Client: What are we starting from, and how does it sit?

The target is a DUF370 domain-containing protein from Bacillales: MFIHLGGEKIIRSSELIAIFDLSMGKSSKISKQYIAEAMKNKQIEIIGEEENKSLVLTQSKVYYSPISSMTLKKRAHQLLTN

The binder is an antibody Fv: VH: EVQLLESGGGLVQPGGSLRLSCAASGFTVSDYTMNWVRQAPGKGLEWVSSISSSSGTTYYADSLKGRFTISRDNSKNTLYLQMNSLRAEDTAVYYCARLILGYFDIWGQGTLVTVSS VL: QSVLTQPPSASGTPGQRVTISCTGTSSSKFKRGIWSWYQQLPGTAPKLLIYGASDRASGVPNRFSGSKSGTSASLAISGLRSEDFADYYCGTWINKSNETVFGGGTRLEIK

This is the structural model for those sequences.
Amino acid sequence: MFIHLGGEKIIRSSELIAIFDLSMGKSSKISKQYIAEAMKNKQIEIIGEEENKSLVLTQSKVYYSPISSMTLKKRAHQLLTN
Amino acid sequence: EVQLLESGGGLVQPGGSLRLSCAASGFTVSDYTMNWVRQAPGKGLEWVSSISSSSGTTYYADSLKGRFTISRDNSKNTLYLQMNSLRAEDTAVYYCARLILGYFDIWGQGTLVTVSS
Amino acid sequence: QSVLTQPPSASGTPGQRVTISCTGTSSSKFKRGIWSWYQQLPGTAPKLLIYGASDRASGVPNRFSGSKSGTSASLAISGLRSEDFADYYCGTWINKSNETVFGGGTRLEIK
Repeated sequence: MFIHLGGEKIIRSSELIAIFDLSMGKSSKISKQYIAEAMKNKQIEIIGEEENKSLVLTQSKVYYSPISSMTLKKRAHQLLTN
Repeated sequence: EVQLLESGGGLVQPGGSLRLSCAASGFTVSDYTMNWVRQAPGKGLEWVSSISSSSGTTYYADSLKGRFTISRDNSKNTLYLQMNSLRAEDTAVYYCARLILGYFDIWGQGTLVTVSS
Repeated sequence: QSVLTQPPSASGTPGQRVTISCTGTSSSKFKRGIWSWYQQLPGTAPKLLIYGASDRASGVPNRFSGSKSGTSASLAISGLRSEDFADYYCGTWINKSNETVFGGGTRLEIK
């Protein structure tokens, strides 16, 4: 089962931990302590050249995605129901 | 409280070597991508090198041409920069910094390296 | 010189608003970069001011704000105060090379 994160990036749905909204300053609600803990032993990957709209947390990586958090959540939900 | 403390700077002749240290407290260096950034007197910031968290993959600015080596000692929670074949243009304050989500959230105070005859 | 261009200096009077620009080339690496701003007070290490192009670091007053458009970023400081005298650097983290490219820095003077 796979989720498309934008550009050419596809991940297994089992890797997904959380999806955060980056649009219009919402990322400022993520506390410094939470960010530091979440980034332990994680690599960063930036998807595509468009403005980033979501932050996607997985076990090994954090992705900056041009796809909205709402759209990615819908994609993840659809896979679970199929 | 998280802190980074650089040491090992000093005066060295061209062609010489020097090893810088960066002691971390309040977090484990191997959990994060760690970096060296330098600043020549009166000049701007220049990225030097990074070492990735778990994999330990190293990256270097092209201008260094293999003269510098970043490493870490997890038992001492310390980051290192081995500098060889030093040149006058390497004269700078050297900072260590922690990378989070593509930006440097914690910086050390810096240690001065002067390369001069 | 740096591949990110900042004006070398800026100035304002107390209470005014100033903006500092940071412009990269149209290269795709700057379009895909993660942008940040750092404040360096005289004789001190840099400190994070703005991350993710527009988010303020902990303890940074809301009179500091950032924005990004394409390969350019802007730092705005409203209600200028004497303690804002510092050098300001933009930075762009480049994913594939794990490098950060800094602007040349802008010296802000309060007159």

Consultant: All structures and binding outcomes here are predictions from modeled complexes, not measurements. H: and L: mark the antibody's heavy and light chains, each numbered sequentially; unprefixed residues are the target's.

H:Asp31 and H:Tyr32 meet the helix around Ala36 and the loop at Lys40 and Asn41. H:Ile100 and H:Leu101 cover a hydrophobic patch around Met39. L:Trp93 and L:Asn95 lie along the strand carrying Ile44 and Ile46, while CDR-L1 reaches Tyr64 and the loop at Glu49. This design is our initial template.

Client: What happens with H:tyrosine 32 to tryptophan and L:tryptophan 93 to valine?

Consultant: The variant ranks far lower, with no reliable pose. In CDR-H1, H:Tyr32 hydrogen-bonds to the Ala36 backbone; in CDR-L3, L:Trp93 covers Ile44 and Ile46. Tryptophan lacks tyrosine's hydroxyl and valine offers little surface, so either could be responsible.

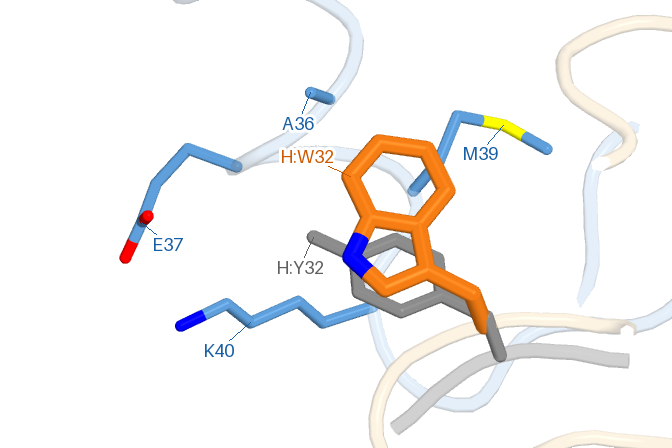
H:tyrosine 32 to tryptophan beside Ala36, Met39 and Lys40, with the old side chain gray, the new one orange and target residues blue. Here and below, any dashes link polar atoms that lie close in one sampled model; the text goes by what most predictions agree on, which may be fewer bonds.

Client: And H:leucine 101 and H:tyrosine 103, both to phenylalanine?

Consultant: Predicted affinity is far lower, and the placement becomes uncertain. H:Leu101, in CDR-H3, nestles against Ile35, Met39 and Leu55, where a rigid ring may not fit. H:Tyr103 only grazes Ile35, but its share cannot be separated.

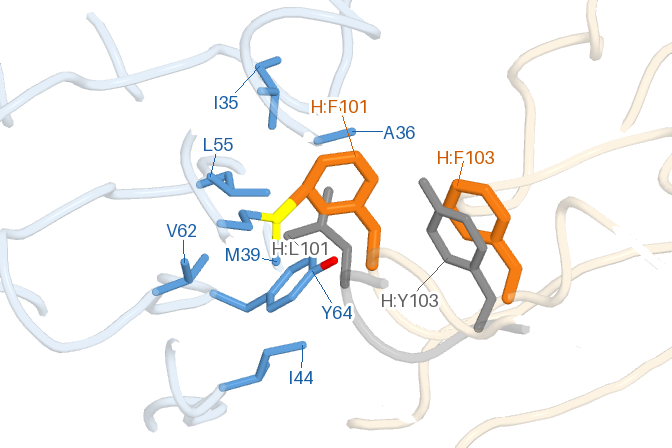
H:leucine 101 and H:tyrosine 103 to phenylalanine, with Ile35, Met39, Leu55 and Tyr64.

Client: What about H:leucine 101 to isoleucine with L:isoleucine 34 to valine?

Consultant: The pair is expected to hurt. H:Ile101 keeps the backbone hydrogen bond to Tyr64 but trades packing on Leu55 for Tyr64. In CDR-L1, the shorter L:Val34 keeps Tyr64 and loses Ile46. L:Asn95 also loses its bond to Ile44. Shape and reach seem to matter beyond hydrophobicity.

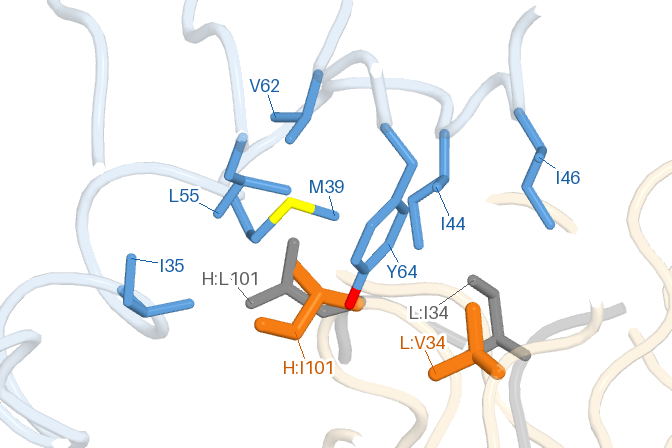
H:leucine 101 to isoleucine and L:isoleucine 34 to valine, with Ile35, Ile46, Leu55 and Tyr64.

Client: H:serine 54 to asparagine?

Consultant: It ranks about the same, so the template stays. This CDR-H2 serine brushes Asn41; asparagine packs there and hydrogen-bonds to its backbone. The new bond may merely replace one with water.

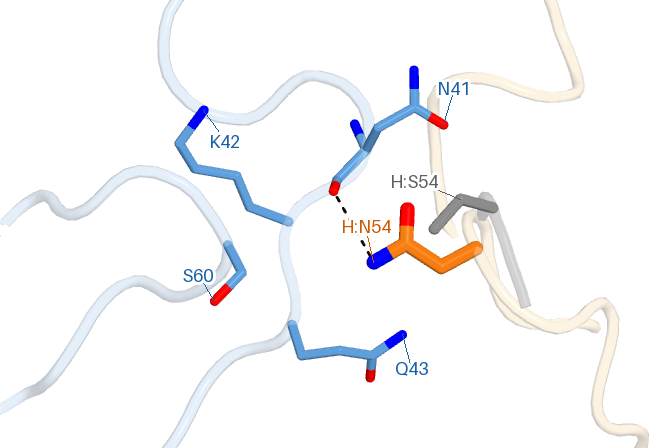
H:serine 54 to asparagine, with Asn41, Lys42 and Gln43.

Client: How about L:lysine 31 to arginine and L:asparagine 95 to lysine?

Consultant: This variant underperforms badly in silico and has no dependable pose. L:Lys31 hardly reaches Glu49, whereas L:Asn95 hydrogen-bonds to the backbone of Ile44 and Ile46. A long, positive side chain may be unable to replace those bonds, though both changes remain suspects.

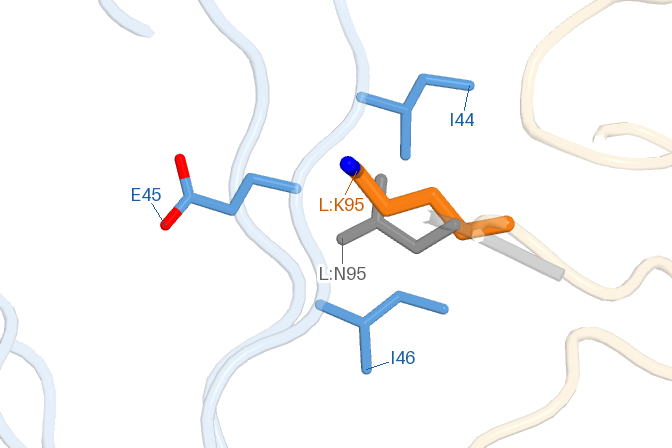
L:asparagine 95 to lysine, with Ile44, Glu45 and Ile46.

Client: L:asparagine 95 to aspartate?

Consultant: That is predicted to boost binding, and it becomes the template. Aspartate gives up the bond to Ile44 but keeps its bond and packing with Ile46, and L:Arg32 gains a bond to the Ile46 backbone. A carboxylate plausibly makes a good acceptor for the strand's backbone NH.

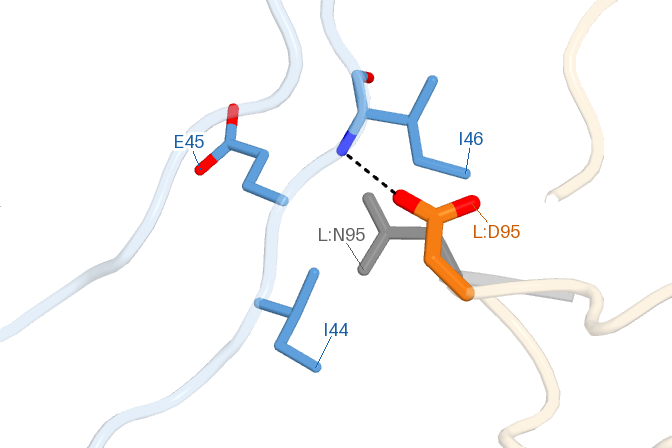
L:asparagine 95 to aspartate, with Ile44, Glu45 and Ile46.

Client: L:serine 58 to phenylalanine?

Consultant: Predicted affinity is essentially unchanged. Either side chain at this CDR-L2 position only skims Lys32, so the ring apparently finds little to bury against.

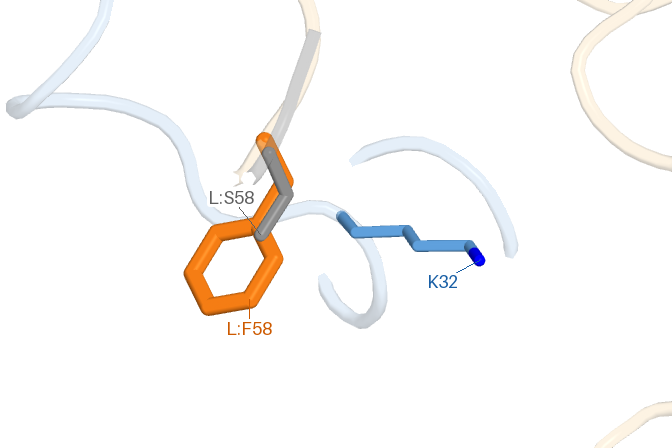
L:serine 58 to phenylalanine, with Lys32.

Client: And L:serine 58 and L:aspartate 95, both to glutamate?

Consultant: The ranking holds about level, and neither is kept. L:Glu58 forms no salt bridge with Lys32. L:Glu95 retains the Ile46 bond and adds packing on Glu45, while L:Arg32 loses its Ile46 packing and Gly48 bond. The gains and losses may cancel.

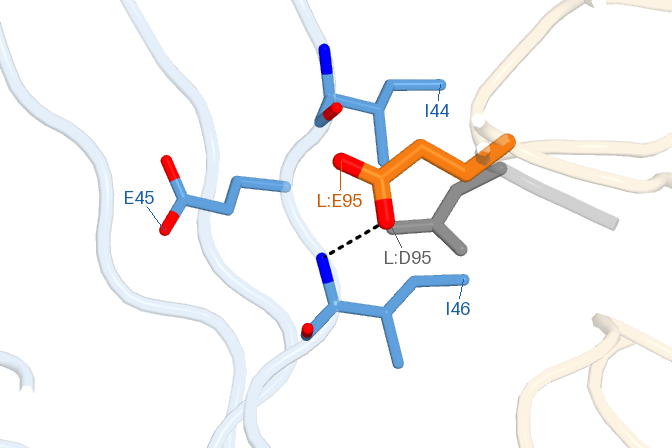
L:aspartate 95 to glutamate, with Ile44, Glu45 and Ile46.

Client: What of H:tyrosine 103 and L:isoleucine 34, both to glutamate?

Consultant: They are predicted to diminish binding sharply, leaving no trustworthy pose. L:Ile34 rests on Ile46 and Tyr64, and H:Tyr103 lies near Ile35. Putting charges against these nonpolar surfaces probably costs hydration with little return.

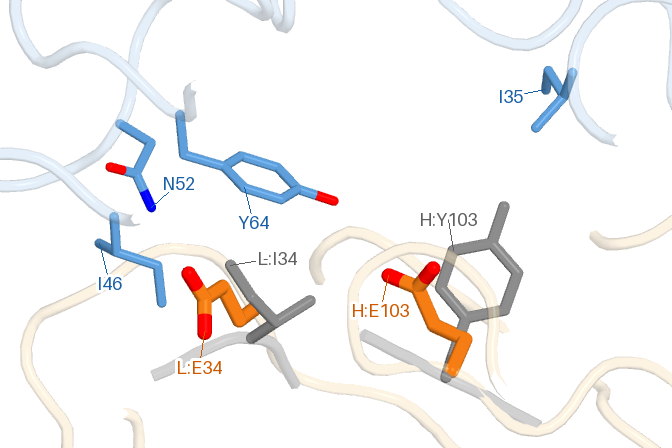
H:tyrosine 103 and L:isoleucine 34 to glutamate, laid onto the template's pose, with Ile35, Ile46 and Tyr64.

Client: L:aspartate 95 to valine?

Consultant: It ranks far lower, and the model cannot settle on a pose. Valine's side chain cannot hydrogen-bond to the Ile46 backbone. Since this change stands alone, it suggests the position needs a polar group despite its hydrophobic neighbor.

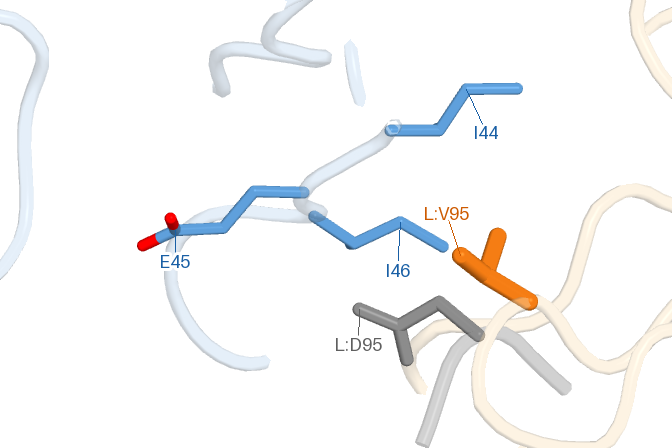
L:aspartate 95 to valine, with Ile44, Glu45 and Ile46.

Client: L:isoleucine 34 to valine with L:aspartate 95 to methionine?

Consultant: Predicted affinity is much lower, with no convincing placement. Both original residues contact Ile46. Valine has less reach, and methionine lacks the side-chain oxygen shared by asparagine, aspartate and glutamate, so the two could compound.

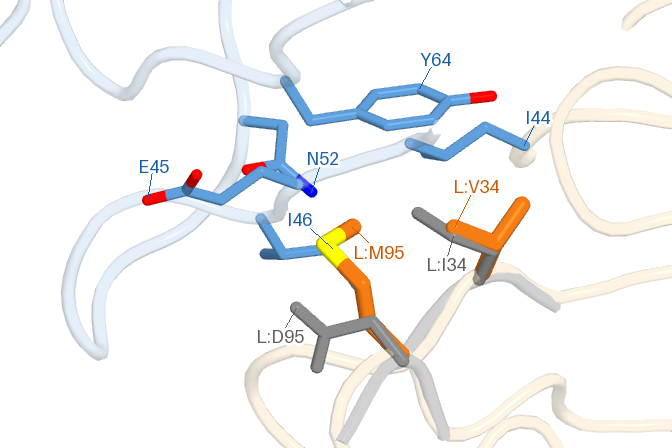
L:isoleucine 34 to valine and L:aspartate 95 to methionine, laid onto the template's pose, with Ile44, Ile46 and Tyr64.

Client: What about L:lysine 31 to arginine with L:asparagine 98 to glutamine?

Consultant: This variant outperforms the template in silico, and both changes carry forward. Where lysine only grazed Glu49, L:Arg31 bonds to its backbone, forms a salt bridge with Glu50 and packs on Glu51. Framework residues L:Lys68 and L:Gly70 also engage Glu51. Arginine's broad, positive head suits this acidic loop. L:Gln98, like the asparagine, makes no lasting contact, though it could act indirectly. In hindsight, L:Lys95 looks the likelier problem in the earlier pairing.

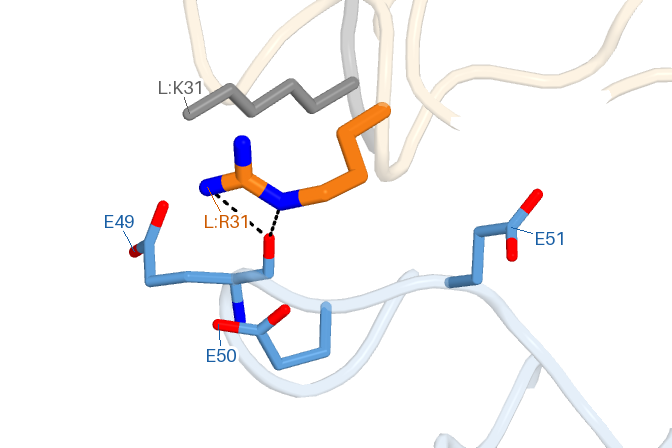
L:lysine 31 to arginine, with Glu49, Glu50 and Glu51.

Client: H:aspartate 31 to proline and H:isoleucine 100 to threonine?

Consultant: Together they rank lower. Proline still touches Asn41 but loses aspartate's hydrogen bonds to it and the packing on Lys40. The smaller, polar threonine lets go of Met39, and H:Tyr32 loses Ala36. A new salt bridge from L:Asp55 to Lys32 apparently cannot compensate.

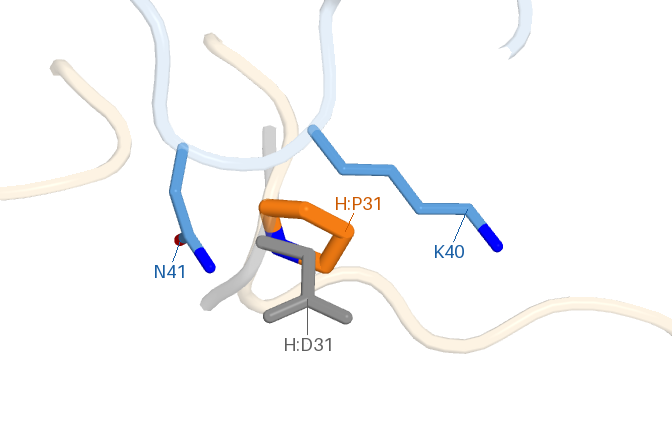
H:aspartate 31 to proline, with Lys40 and Asn41.

Client: L:tyrosine 51 to tryptophan?

Consultant: It is expected neither to help nor hurt. This framework tyrosine just brushes Ile35, and the larger ring adds only a glancing touch on Tyr64, probably too little to matter.

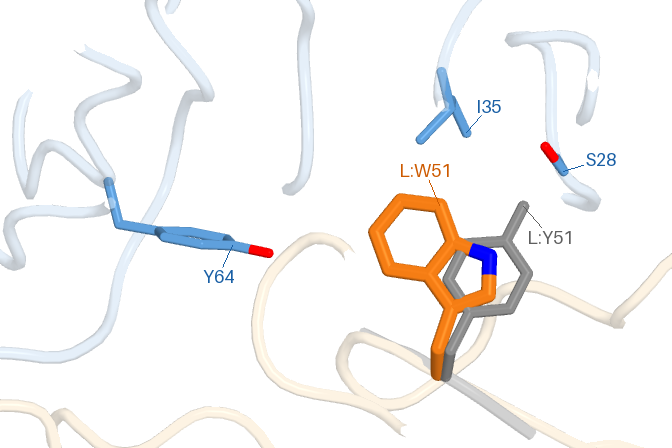
L:tyrosine 51 to tryptophan, with Ser28, Ile35 and Tyr64.

Client: L:arginine 31 to glutamine with L:isoleucine 34 to methionine?

Consultant: Expect these to hurt greatly. Neutral glutamine loses the Glu49 bond and Glu50 salt bridge, and scarcely reaches Glu51. The bonds from L:Arg32 to Ile46 and L:Gly70 to Glu51 also disappear. Methionine still packs on Ile46 and Tyr64, so the contacts point toward the missing arginine without proving it.

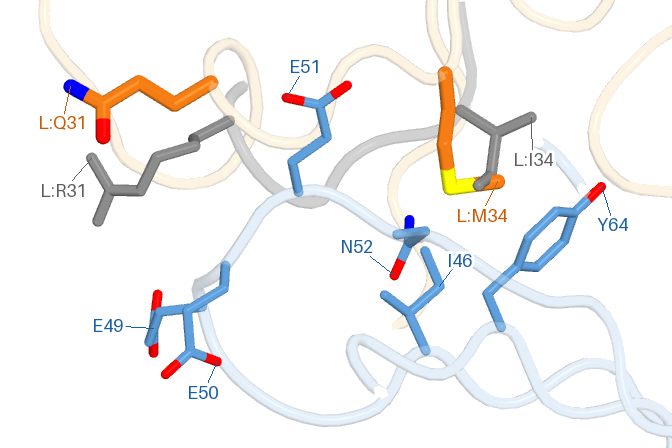
L:arginine 31 to glutamine and L:isoleucine 34 to methionine, with Ile46, Glu49, Glu50, Glu51 and Tyr64.

Client: And H:serine 54 to glycine with L:isoleucine 94 to phenylalanine?

Consultant: Predicted affinity is higher, and both are kept. Glycine withdraws from Asn41, on which the template's serine packs, and neither residue at L:94 steadily touches the target. L:Asp95 gains packing on Glu45, while L:Ser28 loses its packing on Glu49. These contacts do not explain the gain.

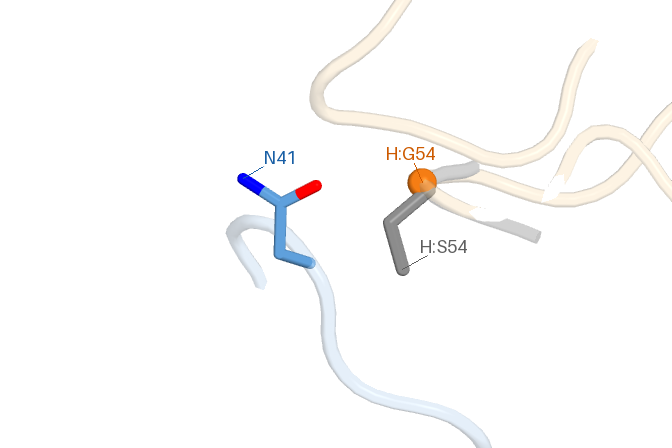
H:serine 54 to glycine, with Asn41.

Client: Which design comes out best?

Consultant: That last variant, which ranks far higher than the start and has a confidently predicted interface. It carries H:Gly54, L:Arg31, L:Phe94, L:Asp95 and L:Gln98.

Its sequence is: VH: EVQLLESGGGLVQPGGSLRLSCAASGFTVSDYTMNWVRQAPGKGLEWVSSISSGSGTTYYADSLKGRFTISRDNSKNTLYLQMNSLRAEDTAVYYCARLILGYFDIWGQGTLVTVSS VL: QSVLTQPPSASGTPGQRVTISCTGTSSSKFRRGIWSWYQQLPGTAPKLLIYGASDRASGVPNRFSGSKSGTSASLAISGLRSEDFADYYCGTWFDKSQETVFGGGTRLEIK

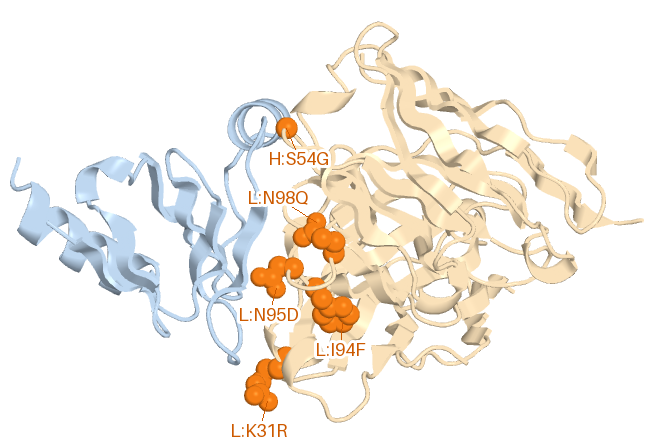
The final complex, with the target pale blue, the binder pale orange and side chains that differ from the start as orange spheres.

Client: So what does this target want from a binder?

Consultant: The predictions favor a hydrophobic center with polar anchors around it. Keep H:Ile100 and H:Leu101 on the Met39 patch, L:Ile34 on Ile46 and Tyr64, and L:Trp93 on Ile44 and Ile46. Keep H:Asp31 and H:Tyr32 bonded to Asn41 and Ala36. The evidence for these comes from paired changes.

The clearest preference is a hydrogen-bond acceptor at L:95 facing the Ile46 backbone, with aspartate ahead of asparagine and glutamate apparently tolerated. Arginine is favored at L:31 against the acidic loop, alongside L:Arg32 bonding to the target backbone.

Avoid nonpolar or positive side chains at L:95, and be wary of shrinking, reshaping or charging the hydrophobic center. Larger side chains at the fringe positions H:54, L:51 and L:58 bring no predicted gain.